Minibinder variants against a DUF1993 domain-containing protein

The target is a DUF1993 domain-containing protein from Sordariales, possibly a single domain of it.

Target sequence: MPVTLHSASIGLFVKSLLALKRILKKAQSHPGIDVASLPSARLHDDMLPLSFQVQMASNFSKKFVERAIPSKGPFPVWEDNETTIEELLARIEKTLELLERVEAKDLDGEEERVIELPMGRTESVTLEVKGYALGWVVPQVFFHVSIAYAILRSKGVPLGKKDFSSEFMEPVVLEVNERSSA

Starting minibinder: SEDEMAERLKKEARDLLAEAKKAAEAGESFDQIRRDLEEFAEAGAALTGQNQLQVAALVAEAQEFIDQQ

A model of the two together, with the target as the first chain:
Amino acid sequence: MPVTLHSASIGLFVKSLLALKRILKKAQSHPGIDVASLPSARLHDDMLPLSFQVQMASNFSKKFVERAIPSKGPFPVWEDNETTIEELLARIEKTLELLERVEAKDLDGEEERVIELPMGRTESVTLEVKGYALGWVVPQVFFHVSIAYAILRSKGVPLGKKDFSSEFMEPVVLEVNERSSA
Amino acid sequence: SEDEMAERLKKEARDLLAEAKKAAEAGESFDQIRRDLEEFAEAGAALTGQNQLQVAALVAEAQEFIDQQ
Repeated sequence: MPVTLHSASIGLFVKSLLALKRILKKAQSHPGIDVASLPSARLHDDMLPLSFQVQMASNFSKKFVERAIPSKGPFPVWEDNETTIEELLARIEKTLELLERVEAKDLDGEEERVIELPMGRTESVTLEVKGYALGWVVPQVFFHVSIAYAILRSKGVPLGKKDFSSEFMEPVVLEVNERSSA
Repeated sequence: SEDEMAERLKKEARDLLAEAKKAAEAGESFDQIRRDLEEFAEAGAALTGQNQLQVAALVAEAQEFIDQQ
């Protein structure tokens, strides 16, 4: 598959949200977990809860589309009001559906187009779409999915790194080979 | 400084709640206020410690008011 702005943005957001869905489903089905307590769980009393991490990963992905491809938006603001794992999973699905409508042609040739990113009500920065994707949105989505992973793991969900990485790694594996000394 | 940014975001979030209350009284749309709150949640997530939590709480208060309308 070619490296394109779409594959390096939308493609990564989709894989990140699929990883997020996987770890939430694993938490939901694990015996001995108080599933109802998970959306409000947090790593520290001055950090934000699991529900916020999911909402932010969703919002960053959705806002990328609005800002990078204005002709697709604006979208309605989704309320950040989920209180159950089922509601959080539904938000992920709704985000995935929005992202799946973005085609490579919507982003081809847009890499160096300059956009404005608001920073509060009185300031903004300007940056190229590729910089917004790779320097801003991708790290933010990865961060929030990683914190969601950490919250769930801290509550005893038996997650390993593969539960996060499989959605990224599996599609890019061309061939599985045997090795004599591994 | 981060503390100066945090105080500005807190003030702006409180102003948005006041704007939402006026919009509710006037029967006006909350669409732009919701968009501004979403931006403030994003900006607040870049803060650390109590600043992050305080901005998130003010944004959530305004969102909750709007959701109850």

Every structure and binding effect described here is predicted by computation, not measured.

The first round makes two replacements in the starting binder, E19->L and Q52->L, and the pair is predicted to be harmful. Beforehand, E19 in helix 1 forms a salt bridge with target R121, and Q52 in helix 3 rests against target L48. The variant cannot be placed reliably on the target. Losing the charge pair is a plausible cause, but neither replacement is tested alone. The starting binder remains the template, the best design so far, on which each round builds.

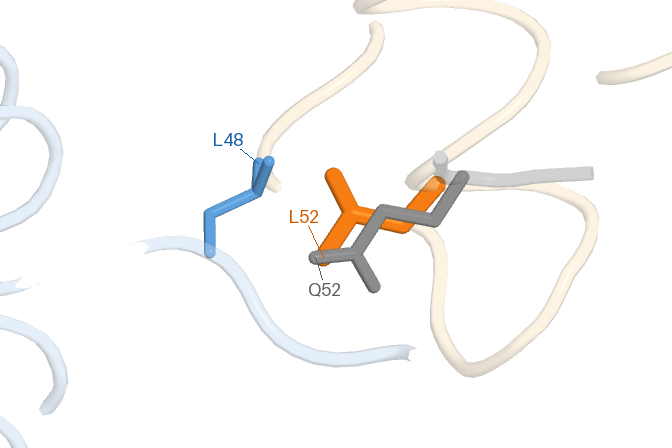
Binder Q52->L beside target L48, with the old side chain in gray, the new one in orange and the target in blue. In every panel, a dashed line is a polar contact in that particular model; a bond that most other predictions lack is treated as absent in the text.

Next, A56->L in helix 3 is predicted to be harmless, though no help. Alanine already touches target L48, and leucine extends that contact to target F52. The added hydrophobic contact brings no evident benefit, so the template keeps alanine.

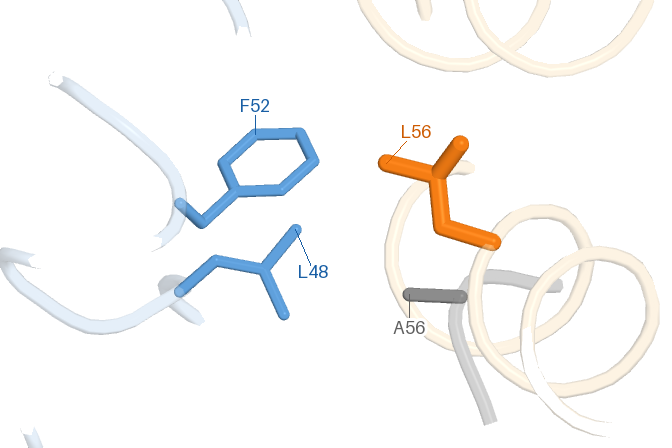
Binder A56->L with target L48 and F52.

With E38->Y in helix 2, the design is about as likely to bind as the template, by the model. Tyrosine gives up the glutamate's salt bridge to target K63 but still lies against target N59 and K63, adding a backbone hydrogen bond with that lysine and contact with target V77. The gains may offset the loss, and E38 stays.

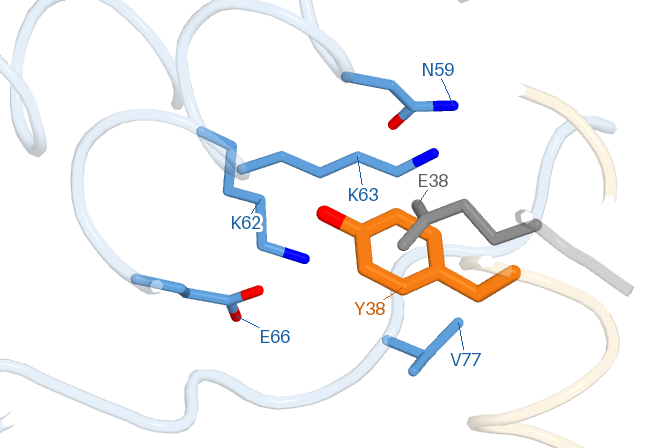
Binder E38->Y among target N59, K63 and V77.

Shortening binder E19 through E19->D is predicted to be neutral. Either acid forms the salt bridge with target R121, which suggests that this pairing tolerates a change in reach. The template is unchanged.

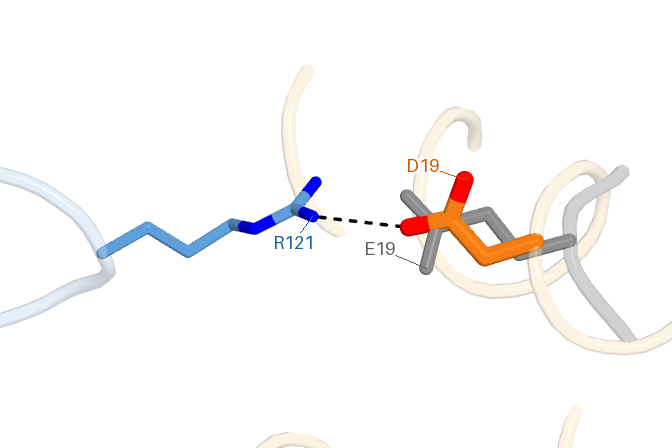
Binder E19->D next to target R121.

The same shortening in helix 2, E39->D, makes the design more likely to bind, by the model. Aspartate keeps the glutamate's salt bridges to target K63 and R67, so these do not explain the gain. Elsewhere, binder E12 gains a hydrogen bond to target T122 and binder A43 meets target M119, while some other contacts lapse. The shorter acid may let the binder settle closer to that target loop. D39 enters the template.

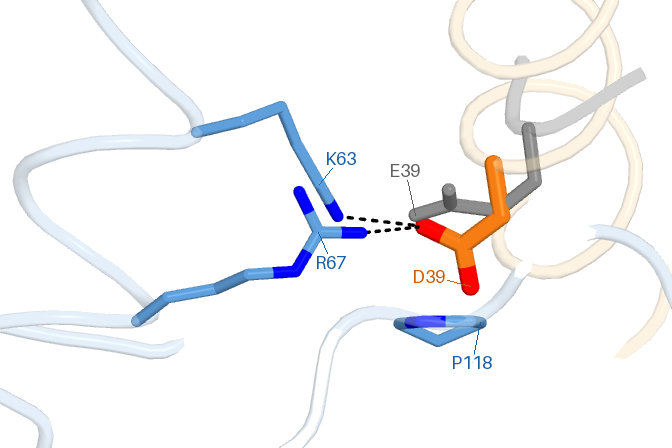
Binder E39->D with target K63, R67 and P118.

The next round combines F40->W and E42->V in helix 2, and is predicted to be harmful. Tryptophan lies against target G120 and R121 just as phenylalanine does. Valine touches target N59 and F60, but cannot reproduce the glutamate's salt bridge to target R67 or its hydrogen bond to target W136. Those polar losses could be responsible, as could the extra bulk at binder position 40. Both replacements are dropped.

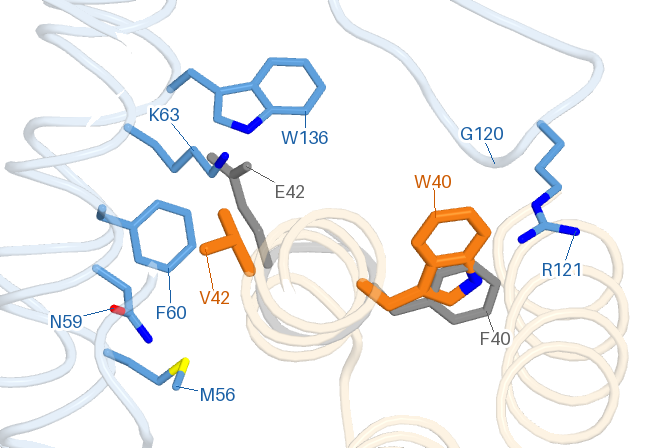
Binder F40->W and E42->V with target N59, F60, G120, R121 and W136.

In helix 1, R8->W leaves the design less likely to bind, by the model. Arginine forms a salt bridge with target E123 and a hydrogen bond to the backbone of target M119. Tryptophan merely leans on target M119 and G120, and binder E12 loses its hold on target R121 and T122. This end of the loop seems better served by polar partners than by an aromatic ring, and R8 is retained.

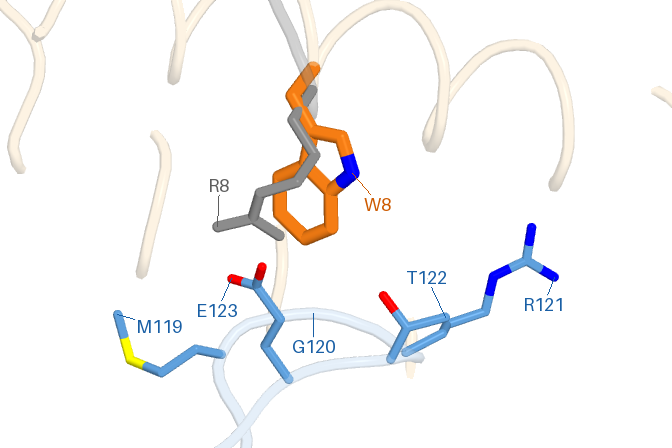
Binder R8->W beside the target loop from M119 to E123.

A41->R, in helix 2, is predicted to be helpful. Alanine only grazes target M56, whereas arginine lies along target F52, hydrogen bonds to target Q55 and forms a salt bridge with target D80. It probably suits this mixed patch because its long stem covers nonpolar surface while its charged tip reaches the polar groups. The template now carries D39 and R41.

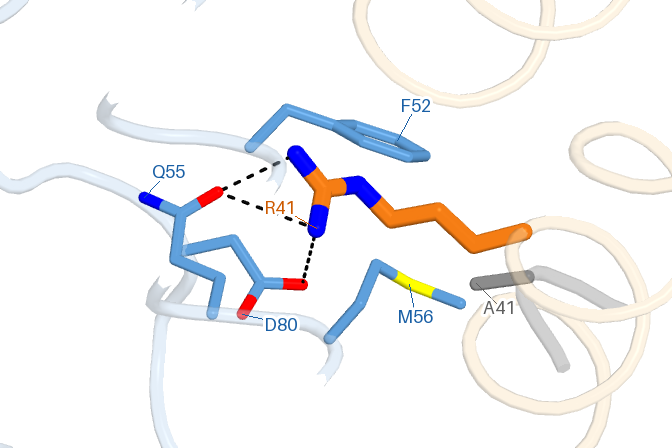
Binder A41->R with target F52, Q55, M56 and D80.

When D39->Y and R41->L are made together, the design is far less likely to bind, by the model. Tyrosine sits against target M119 and G120, and leucine against target F52 and M56. Gone are these positions' salt bridges to target K63, R67 and D80, and the hydrogen bond to target Q55. Nonpolar contact appears to be a poor substitute, although the cost cannot be divided between the replacements. Neither is kept.

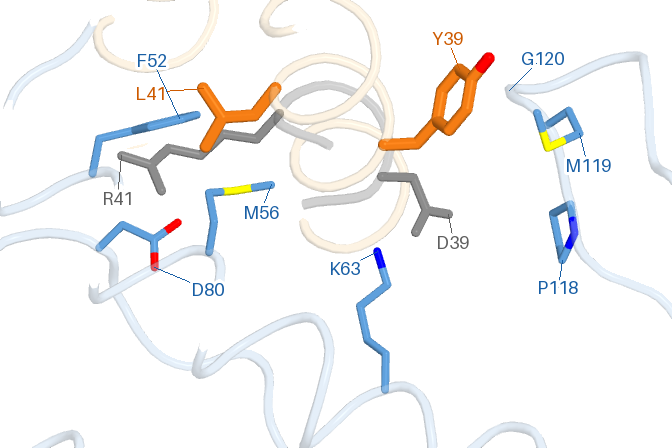
Binder D39->Y and R41->L with target F52, M56, K63, D80, M119 and G120.

The helix 3 replacement L53->Q is predicted to be harmful. Leucine rests on target D46 and L48. Glutamine hydrogen bonds to the target backbone at D45 and D46 but no longer touches L48. Hydrogen bonds that compete with water may not repay the lost hydrophobic contact, and leucine stays.

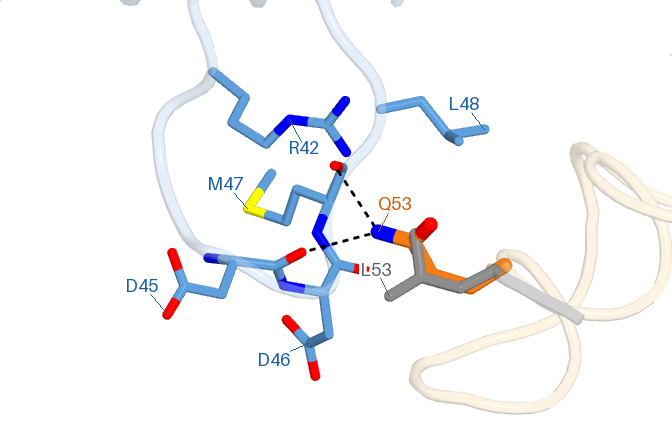
Binder L53->Q near target D45, D46 and L48.

Pairing R34->Y with R35->L in helix 2 is predicted to be very harmful. Both positions stay in touch with target V77, and tyrosine adds contact with target E79 and a hydrogen bond to the backbone of target D80. Leucine, however, loses the salt bridge to target E66 and the hydrogen bond to the backbone of target F75. That makes binder position 35 the likelier source of the damage, though the round does not isolate it. The template keeps both arginines.

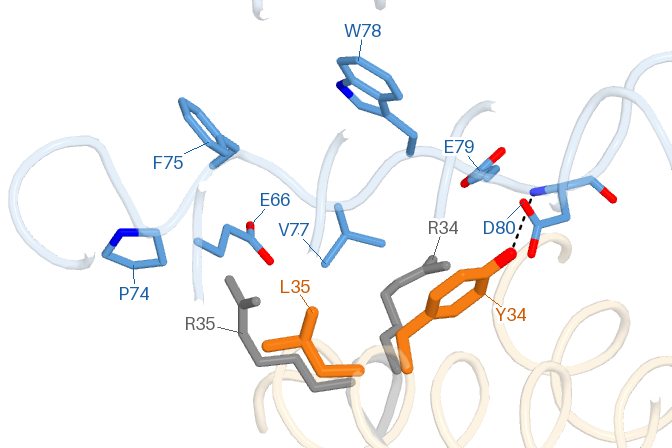
Binder R34->Y and R35->L with target E66, F75, V77, E79 and D80.

A charge reversal in helix 3, D67->R, makes the design more likely to bind, by the model. The aspartate sits close to target E79, another negative charge, while the arginine only brushes target E79 and N81. The benefit therefore seems to come from relieving repulsion more than from any new attraction. Binder R67 joins the template.

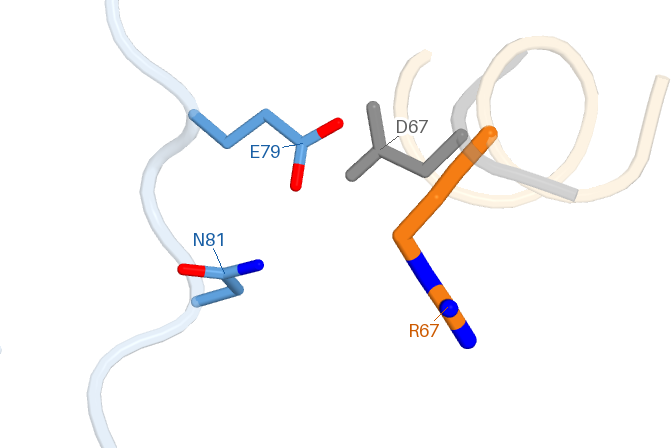
Binder D67->R near target E79 and N81.

With R35->H alone, the design is less likely to bind, by the model. Histidine preserves the hydrogen bond to the backbone of target F75 and the contact with target V77, but not the salt bridge to target E66. It is shorter than arginine and mostly uncharged, so this result, like the leucine variant, points to a need for a long, positive side chain. R35 remains.

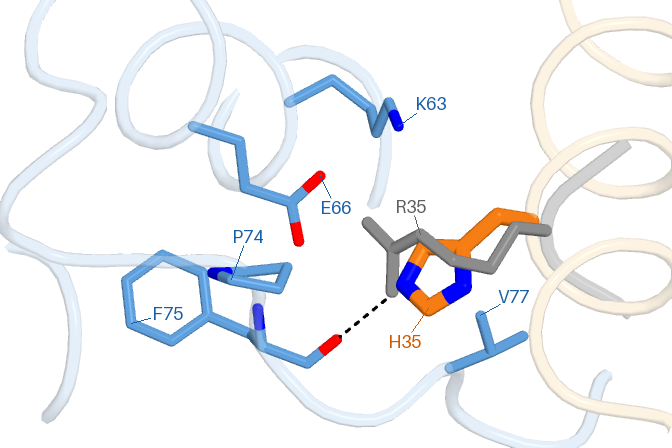
Binder R35->H with target E66, F75 and V77.

A45->W in helix 2 is predicted to be harmless, with no real gain. Alanine touches target F52, while tryptophan reaches target M119 and W136 instead. There appears to be room for the ring, but it exchanges one nonpolar contact for another and is not carried forward.

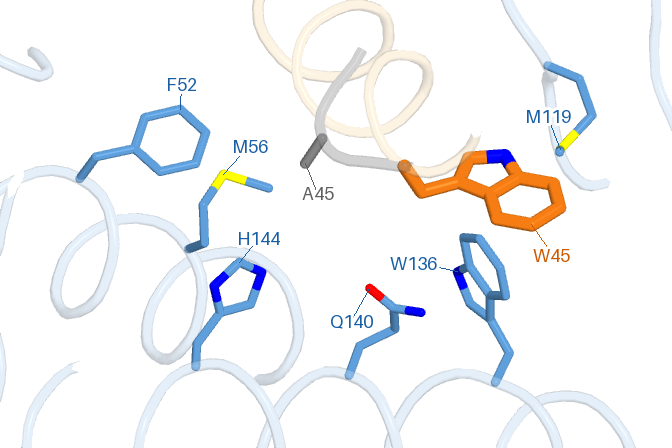
Binder A45->W among target F52, M119 and W136.

Together, F40->V and A46->I in helix 2 are predicted to be helpful. Valine keeps the phenylalanine's contact with target G120 and leaves target R121, while binder D36 now lies against that arginine and binder E12 engages target T122 more fully. Isoleucine reaches target W136, where alanine has no consistent partner. A better fit along the loop, the new hydrophobic contact or both could explain the gain. The two enter the template together.

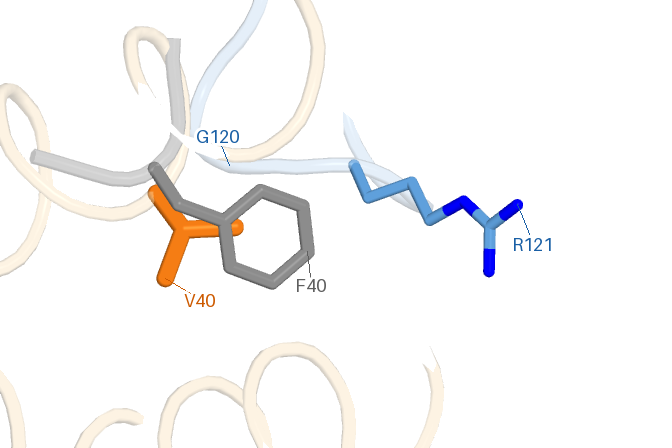
Binder F40->V beside target G120 and R121.

In the binder loop between helices 2 and 3, G49->T is predicted to be harmful. Glycine hardly reaches target D46, whereas threonine touches it and hydrogen bonds to it, so the contacts do not explain the result. The turn may need a backbone shape that glycine adopts more easily. G49 stays.

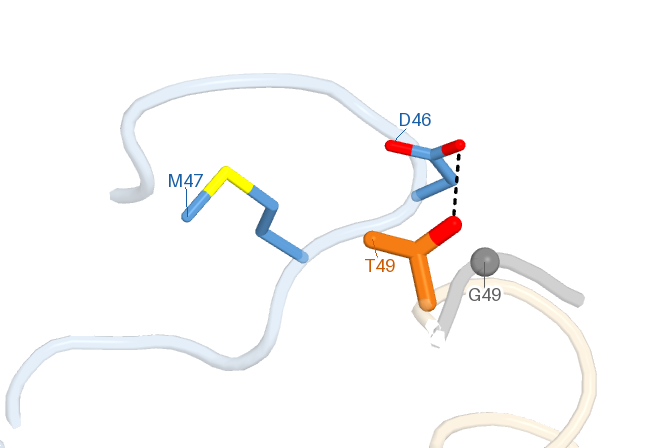
Binder G49->T near target D46 and M47.

The best design overall carries E39->D, F40->V, A41->R, A46->I and D67->R. By the model, it is far more likely to bind than the starting binder, and its interface is predicted with confidence.

Final minibinder: SEDEMAERLKKEARDLLAEAKKAAEAGESFDQIRRDLEDVREAGAILTGQNQLQVAALVAEAQEFIRQQ

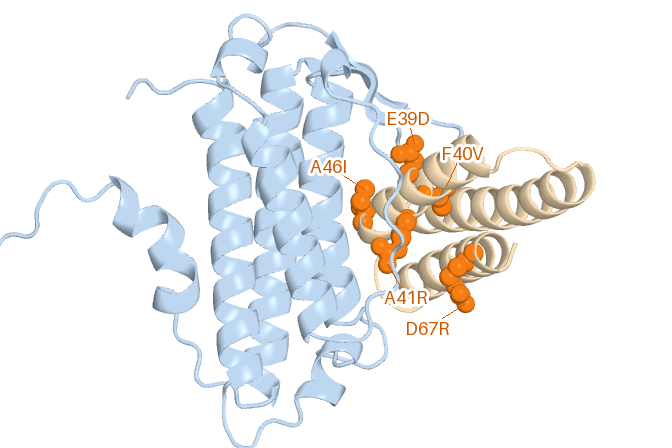
The final complex, with the target in pale blue, the binder in pale orange and the side chains that differ from the start as orange spheres.

The predictions favor a binder whose helix 2 matches the target's charges. On the binder, that means arginine at 35 for target E66, arginine at 41 for target Q55 and D80, and aspartate in preference to glutamate at 39 for target K63 and R67. Binder E42 also pairs with target R67 and is probably worth keeping. Along the target loop from M119 to E123, the modelled interface uses charged partners: binder R8, E12, D36 and an acid at 19.

Hydrophobic side chains are favored more selectively, with binder L53 against target L48, and binder V40 and I46, supported only as a pair, against target G120 and W136. Larger side chains at binder positions 38, 45 and 56 are tolerated without predicted benefit. The predictions argue against an acid at binder position 67 facing target E79, against threonine in place of binder G49, and most strongly against the paired replacements that trade the binder's charges at 34 and 35, or at 39 and 41, for aromatic and aliphatic side chains.